# Reshaping a Two-Helix Binding Face on Profilin

Target, a profilin from a frog of the Neobatrachia: MSWNDYINNFVDGTVCTDAVILSLSPPHGVWAGHSSGNLCSVTAQEITPLISKDRNQLFINGIVLGGVKCSVLRDLWNEDSQQCLDARTKSSDGGTTFNIHMVRTNQAIVILKGGNGIHGGQLSQKCFDTIKYLRGVGY

Starting binder, a 92-residue minibinder: MSRTAEEHLGGFEEFERDPDTDLAPYVERARRAVRRADREEAEDAFEDFVDALDLYQDREADGSSSKRLLVLNLRLLLQNLRSALEEALAAQ

Profilin is best known as a small actin-binding protein. The site used here combines a strand surface (S71 to D75, D86, R88, N99), helix residues N56, F59 and I60, and loop residues from L76 to G94. It offers greasy patches at F59 and L73, positive charge at R88, and polar edges.

The binder meets it with two helices joined by a loop. On helix 4, E47, D48 and D51 form salt bridges with target R88, while A52 and L55 pack on target L73. On helix 5, N73, L76 and L77 gather around target F59, and N80 hydrogen-bonds to that residue's backbone. Both the structures and the verdicts on binding below are computed, not measured.

Each mutant carries one swap and is compared with the reference, the best design so far. The starting binder is the first reference.

## 1. S65L

The swap S65L falls in the loop between the helices, where S65 only grazes target E79. Leucine is larger and greasy.

Honestly, the S65L mutant looks like a step backward in the predictions, so the reference stays as it was. L65 does pack on target L76 and Q82, but elsewhere D48 loses its salt bridge with R88 and its packing on L73. The new greasy contact probably doesn't repay that lost charge pairing.

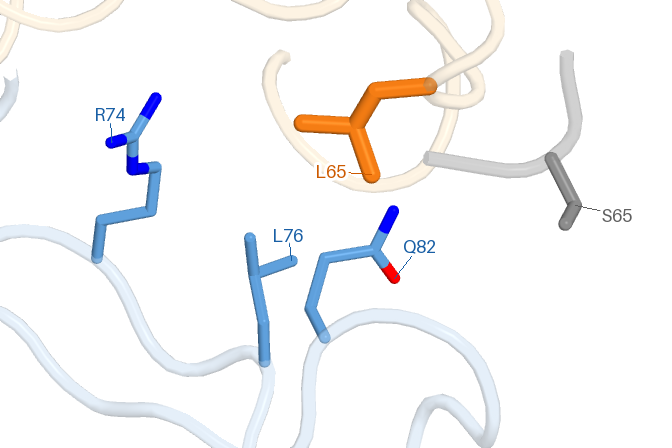
S65L beside target residues R74, L76 and Q82, with the old side chain gray, the new one orange and the target's residues blue; the old binder is laid onto the new pose. Only one of the repeated predictions is pictured each time, with dashes for its possible hydrogen bonds; only those that persist from model to model count as bonds in the text.

## 2. N73Q

The swap N73Q is on helix 5. N73 packs on target F59 and hydrogen-bonds to the backbone of target D75. Glutamine keeps the amide but is one carbon longer.

Affinity annotation (N73Q): a predicted improvement over the reference. The mutant becomes the new reference. Q73 keeps both contacts and also packs on D75, so the likely benefit is extra reach without loss of the polar group.

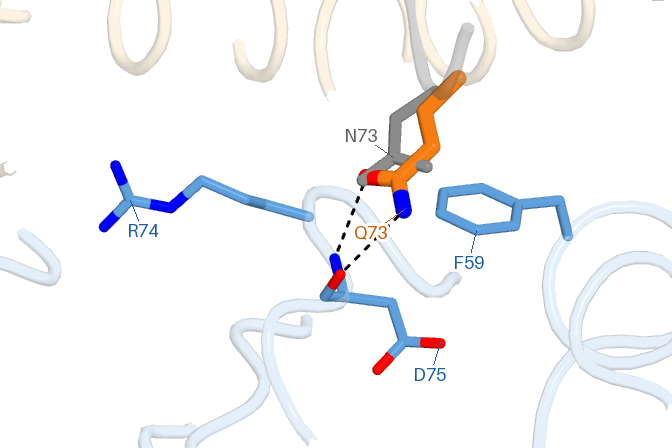
N73Q beside target residues F59, R74 and D75.

## 3. D44T

The swap D44T is near the start of helix 4, where D44 lies at the edge of target R88 with only slight contact. Threonine is polar but uncharged.

D44T against the target: unfavorable, by prediction. The reference is kept. T44 has no steady contact with the target, and a new salt bridge between binder E60 and target R74 doesn't make up the difference. Removing a negative charge near R88 is the plausible cause.

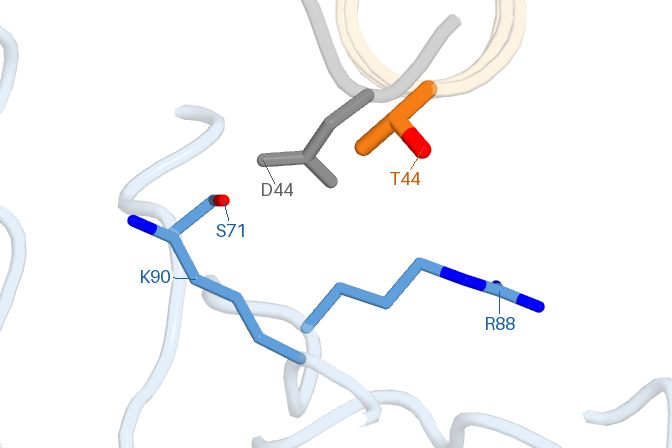
D44T beside target residues S71, R88 and K90.

## 4. L76I

The swap L76I is on helix 5, where L76 packs on target N56 and F59. Isoleucine has the same number of atoms but branches closer to the backbone.

Here L76I raises predicted binding, and the mutant becomes the new reference. I76 touches the same two residues, so the contacts don't explain the gain; a better fit of the branched shape is only a possibility.

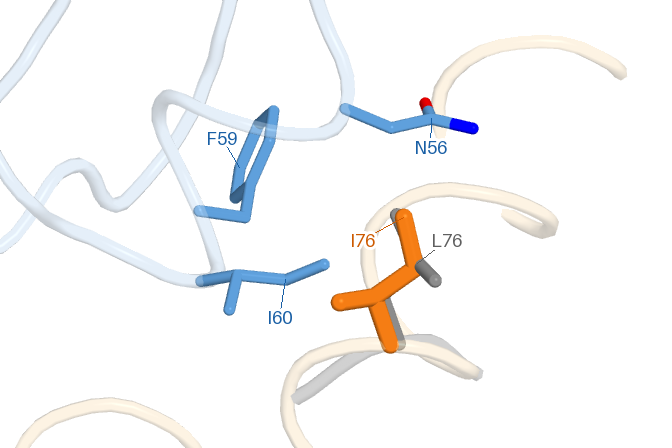
L76I beside target residues N56, F59 and I60.

## 5. L77F

The swap L77F affects the next residue on helix 5. L77 packs on target F59 and L73, and phenylalanine would put a bulkier aromatic ring there.

For the entry L77F, the predicted effect is strongly unfavorable for binding, and the reference stands. F77 still packs on F59 and L73, but the pose shifts: D48 loses its salt bridge with R88, A52 its packing on L73, and I76 its packing on N56. New hydrogen bonds from L55's backbone to R74 and from S66 to Q82 don't compensate. The ring is probably too large for this spot.

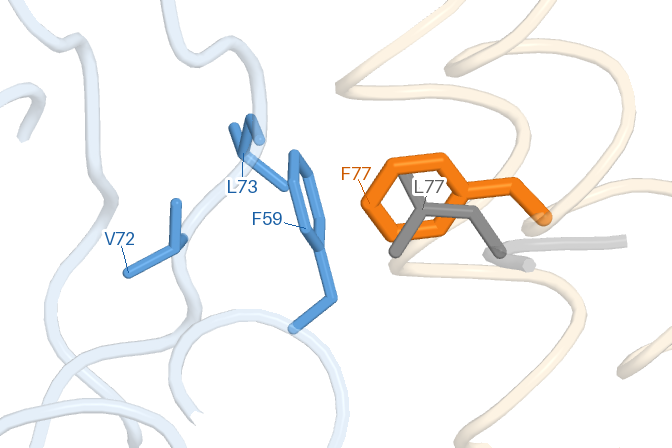
L77F beside target residues F59, V72 and L73.

## 6. Q73F

The swap Q73F returns to helix 5, where Q73 packs on target F59 and D75 and hydrogen-bonds to D75's backbone. Phenylalanine offers an aromatic surface but no hydrogen-bonding group.

Carrying Q73F, the complex with the target appears far less stable than the reference in the model. The swap is dropped. F73 packs on F59, R74 and D75, yet the hydrogen bond is gone, and D51 and A52 no longer pack on L73. Losing the polar group is a likely part of the cost.

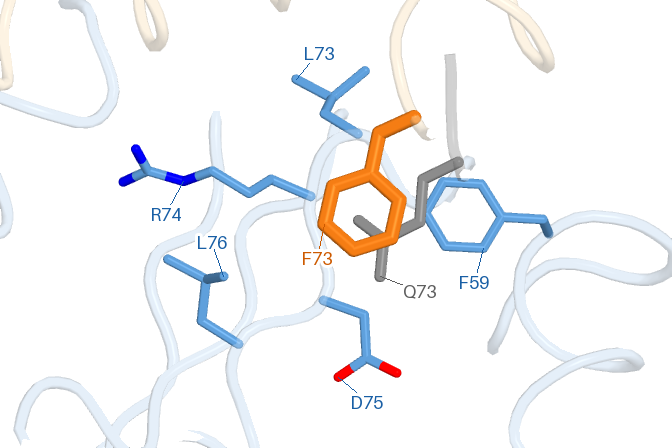
Q73F beside target residues F59, L73, R74, D75 and L76.

## 7. S66Y

The swap S66Y is in the loop, where S66 hydrogen-bonds to target E79. Tyrosine is much larger but keeps a hydroxyl.

Honestly, the S66Y mutant looks like a wash in the predictions, and the reference is unchanged. Y66 packs on target L76, E79 and Q82 and hydrogen-bonds to the backbone of D80. The wider contact may simply offset the lost hydrogen bond to E79.

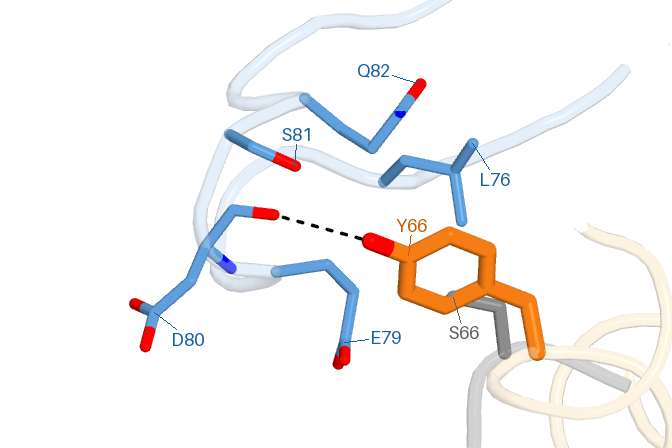
S66Y beside target residues L76, E79, D80, S81 and Q82.

## 8. Q73N

The swap Q73N restores the starting asparagine on helix 5, now alongside I76. Q73 packs on target F59 and D75 and hydrogen-bonds to D75's backbone.

Affinity annotation (Q73N): a predicted decline from the reference, which keeps its glutamine. N73 retains the hydrogen bond and the contact with F59 but no longer packs on D75. The shorter side chain likely gives up useful reach, even though S66 gains a hydrogen bond to Q82.

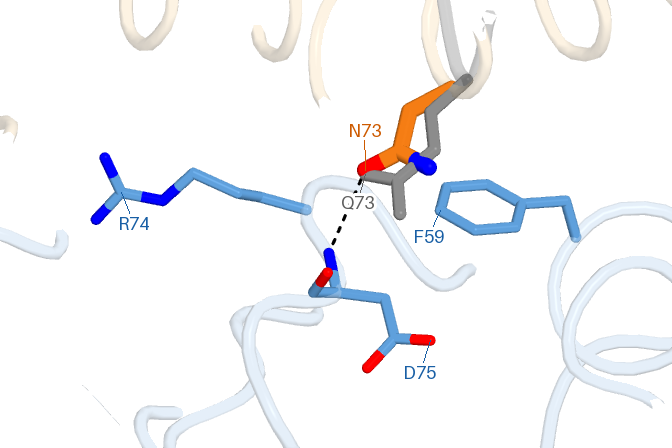
Q73N beside target residues F59, R74 and D75.

## 9. D48E

The swap D48E is in the middle of helix 4. D48 hydrogen-bonds to target S71, packs on L73 and forms a salt bridge with R88. Glutamate has the same charge and one more carbon.

D48E against the target: strongly unfavorable, by prediction. The reference remains. The model doesn't settle on a dependable placement for this mutant, so there are no new contacts to interpret. With the charge unchanged, the extra length is the natural suspect.

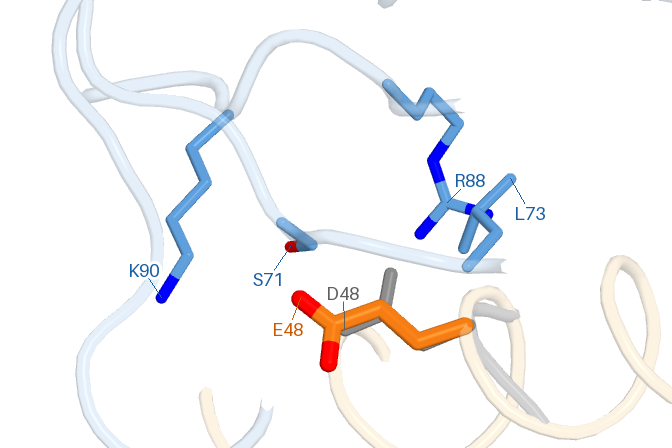
D48E beside target residues S71, L73, R88 and K90, with the mutant laid onto the earlier design's pose.

## 10. L55W

The swap L55W is farther along helix 4, where L55 packs on target L73, R74 and D86. Tryptophan is far larger and aromatic.

Here L55W keeps predicted binding steady, and the reference is retained. W55 gives up L73, holds R74 and D86, and reaches H119 and G120. The new contacts may roughly balance the lost one.

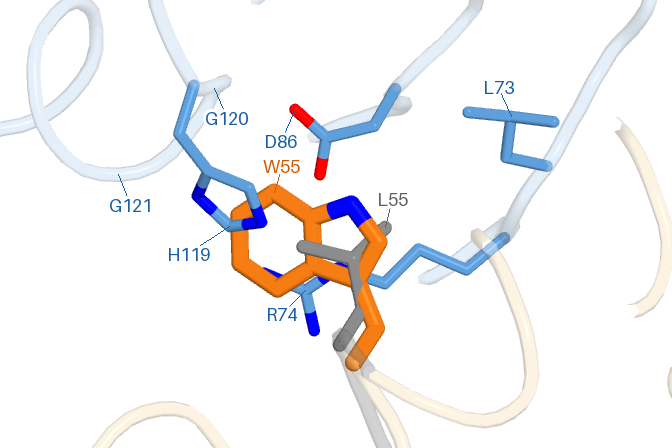
L55W beside target residues L73, R74, D86, H119, G120 and G121.

## 11. Q73H

The swap Q73H tests a polar ring on helix 5 in place of Q73, which packs on target F59 and D75 and hydrogen-bonds to D75's backbone.

For the entry Q73H, the predicted effect is strongly unfavorable for binding, so Q73 stays. The model gives no trustworthy placement, and hence no contacts to read. Histidine can form hydrogen bonds, so polarity alone seems insufficient here; its rigid ring may suit the spot less than a flexible amide.

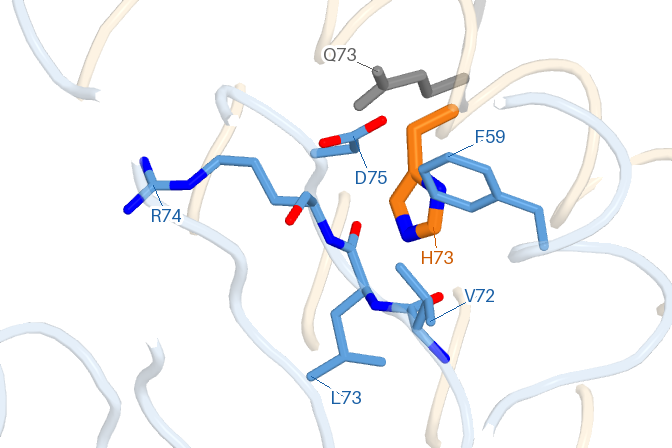
Q73H beside target residues F59, V72, L73, R74 and D75, with the mutant laid onto the earlier design's pose.

## 12. E40F

The swap E40F is at the outer end of the helix 4 contact area, where E40 lightly touches target S91, S92 and G94. Phenylalanine replaces charge with a greasy ring.

Carrying E40F, the complex with the target appears about as stable as the reference in the model. The swap isn't carried forward. F40 packs on S91 and G94, while D44 gains salt bridges with R88 and K90. Why these gains bring no predicted benefit isn't clear from the contacts.

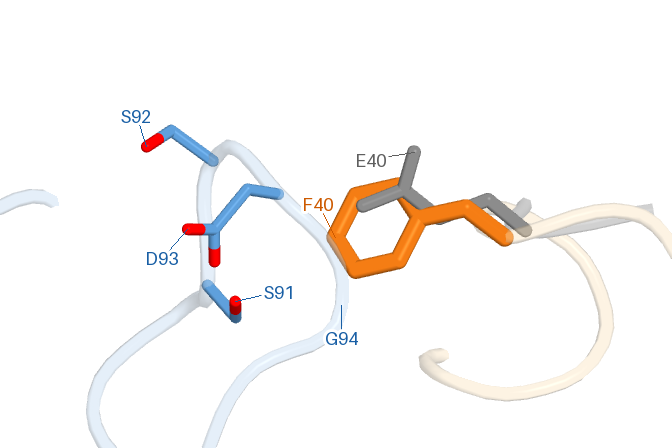
E40F beside target residues S91, S92, D93 and G94.

## 13. E40A

The swap E40A cuts the same side chain, with its light touches on target S91, S92 and G94, down to a methyl group.

Honestly, the E40A mutant also looks like a wash in the predictions, and E40 stays. A40 makes no steady contact with the target, which suggests that E40's light touches contribute little.

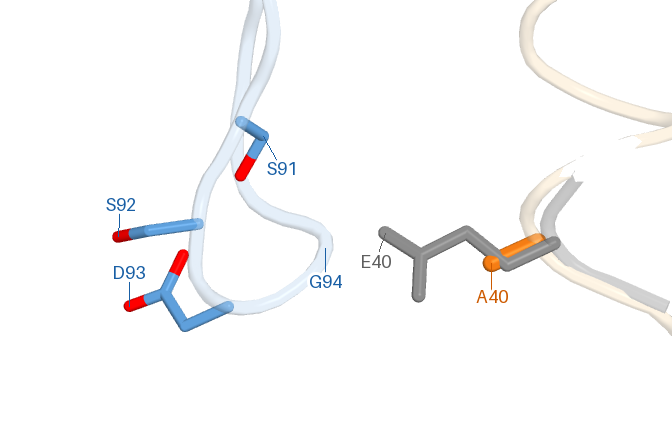
E40A beside target residues S91, S92, D93 and G94.

## 14. L55I

The swap L55I revisits helix 4, where L55 packs on target L73, R74 and D86. Isoleucine is a greasy side chain of equal size.

Affinity annotation (L55I): no predicted departure from the reference, which is kept. I55 still packs on L73 and R74 but leaves D86. Its similar size and greasiness probably preserve most of what L55 provides.

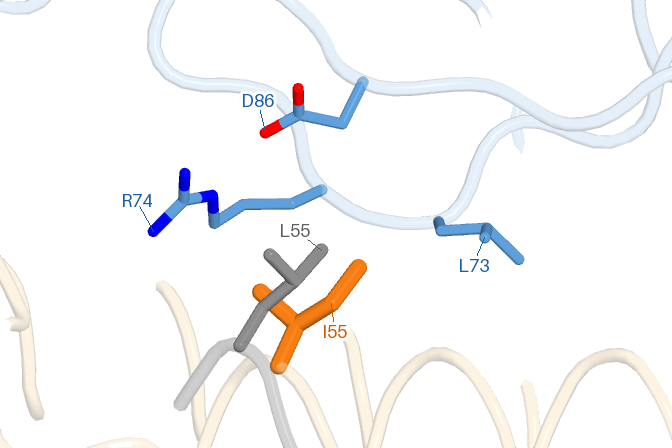
L55I beside target residues L73, R74 and D86.

## 15. D51Q

The swap D51Q is on helix 4, where D51 packs on target L73 and forms a salt bridge with R88. Glutamine is longer and uncharged.

D51Q against the target: favorable, by prediction. The mutant becomes the new reference. Q51 hydrogen-bonds to target N99, while D44 forms salt bridges with R88 and K90 and E47 packs on R88. A neutral amide likely suits N99, with R88 still paired to other acids.

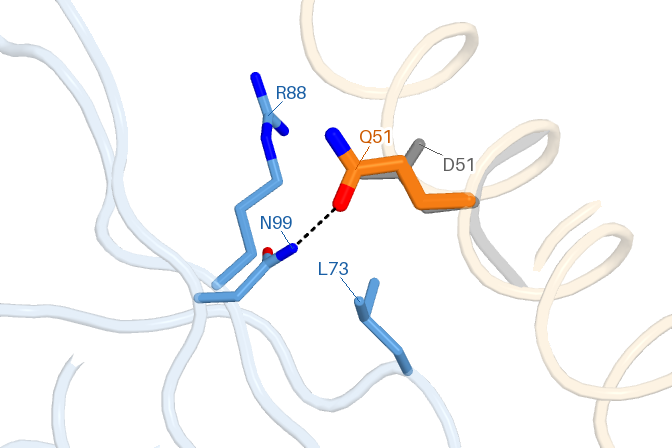
D51Q beside target residues L73, R88 and N99.

## 16. K67R

The swap K67R is near the start of helix 5. K67 has no steady contact with the target, and arginine keeps its positive charge.

Here K67R keeps predicted binding steady, and the reference is unchanged. R67 makes no steady contact either, as might be expected of a like-charged swap away from the interface.

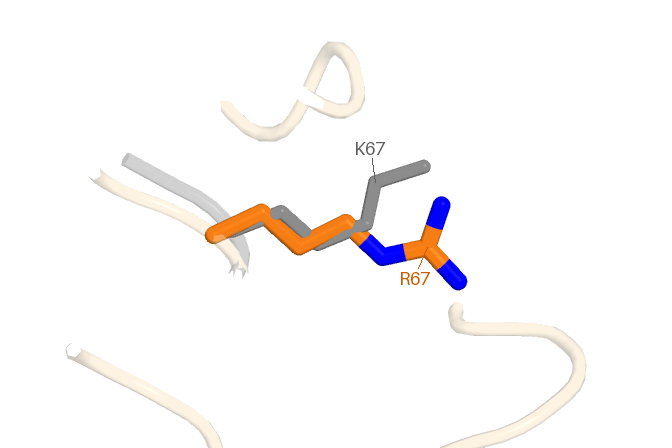
K67R, with no target residue close enough to be drawn.

## 17. D62M

The swap D62M is toward the end of helix 4, where D62 has no steady contact with the target. Methionine is longer, flexible and uncharged.

For the entry D62M, the predicted effect is neutral for binding, and D62 remains. M62 only brushes target R74, L76 and Q82, probably too lightly to matter.

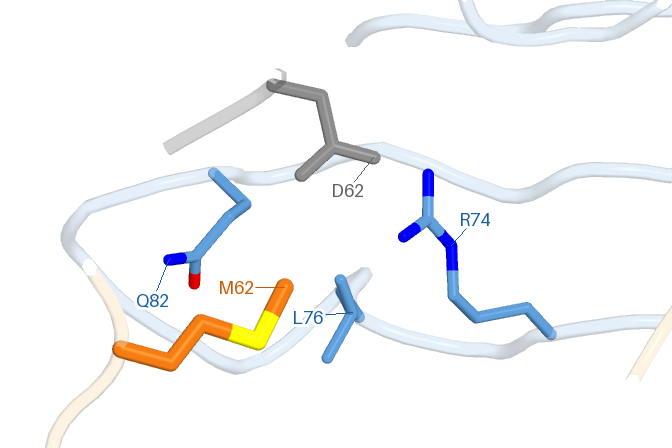
D62M beside target residues R74, L76 and Q82, with the old binder laid onto the new pose.

## 18. E47Q

The swap E47Q is on helix 4, where E47 packs on target R88. Glutamine is nearly the same size but lacks the negative charge.

Carrying E47Q, the complex with the target appears far less stable than the reference in the model, so E47 is kept. Q47 packs on R88 and even hydrogen-bonds to it, but the binder sits in a different pose. Losing the negative charge facing R88 is a reasonable explanation, though the changed pose clouds it.

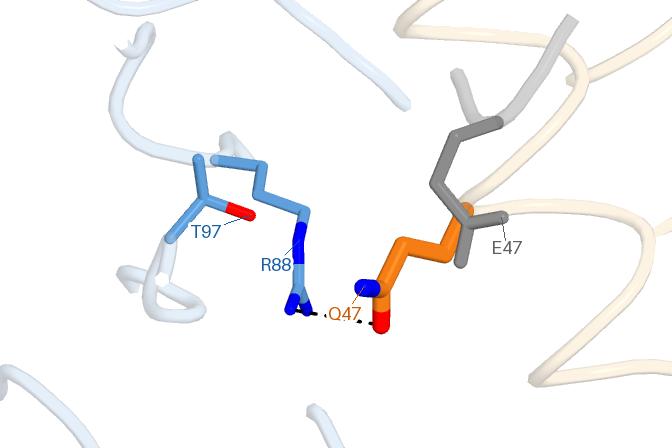
E47Q beside target residues R88 and T97.

## The final design

The best design overall is the D51Q mutant, which also carries N73Q and L76I. It is predicted to bind far better than the starting binder.

Final binder: MSRTAEEHLGGFEEFERDPDTDLAPYVERARRAVRRADREEAEDAFEDFVQALDLYQDREADGSSSKRLLVLQLRILLQNLRSALEEALAAQ

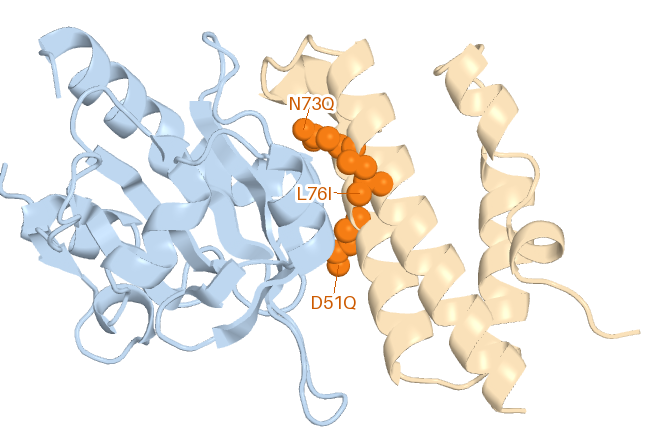
The whole final complex, with the target pale blue, the binder pale orange and the side chains that differ from the start shown as orange spheres.

## What this target wants from a binder

The predictions favor an acidic cluster on helix 4 facing target R88. D44 and E47 do better with their negative charge than as neutral T or Q, and D48 appears sensitive to length as well, since E fares far worse. More acid isn't always better: at position 51, a neutral glutamine that reaches N99 is preferred to aspartate.

On helix 5, position 73 favors a long, flexible amide that can hydrogen-bond to the backbone of D75. Asparagine is predicted to be weaker, and the rings of F and H much weaker. Beside it, the F59 patch favors compact greasy side chains: isoleucine at 76 and leucine rather than phenylalanine at 77.

Position 55 accepts L, I or W, and position 40 accepts E, F or A, with little predicted change. In the loop, tyrosine at 66 is tolerated, but leucine at 65 is best avoided. Swaps at 62 and 67, which lie off the interface, appear to offer little. Above all, the predictions warn against adding bulk where the fit is already close, and against counting new contacts as gains when they disturb the pairing with R88.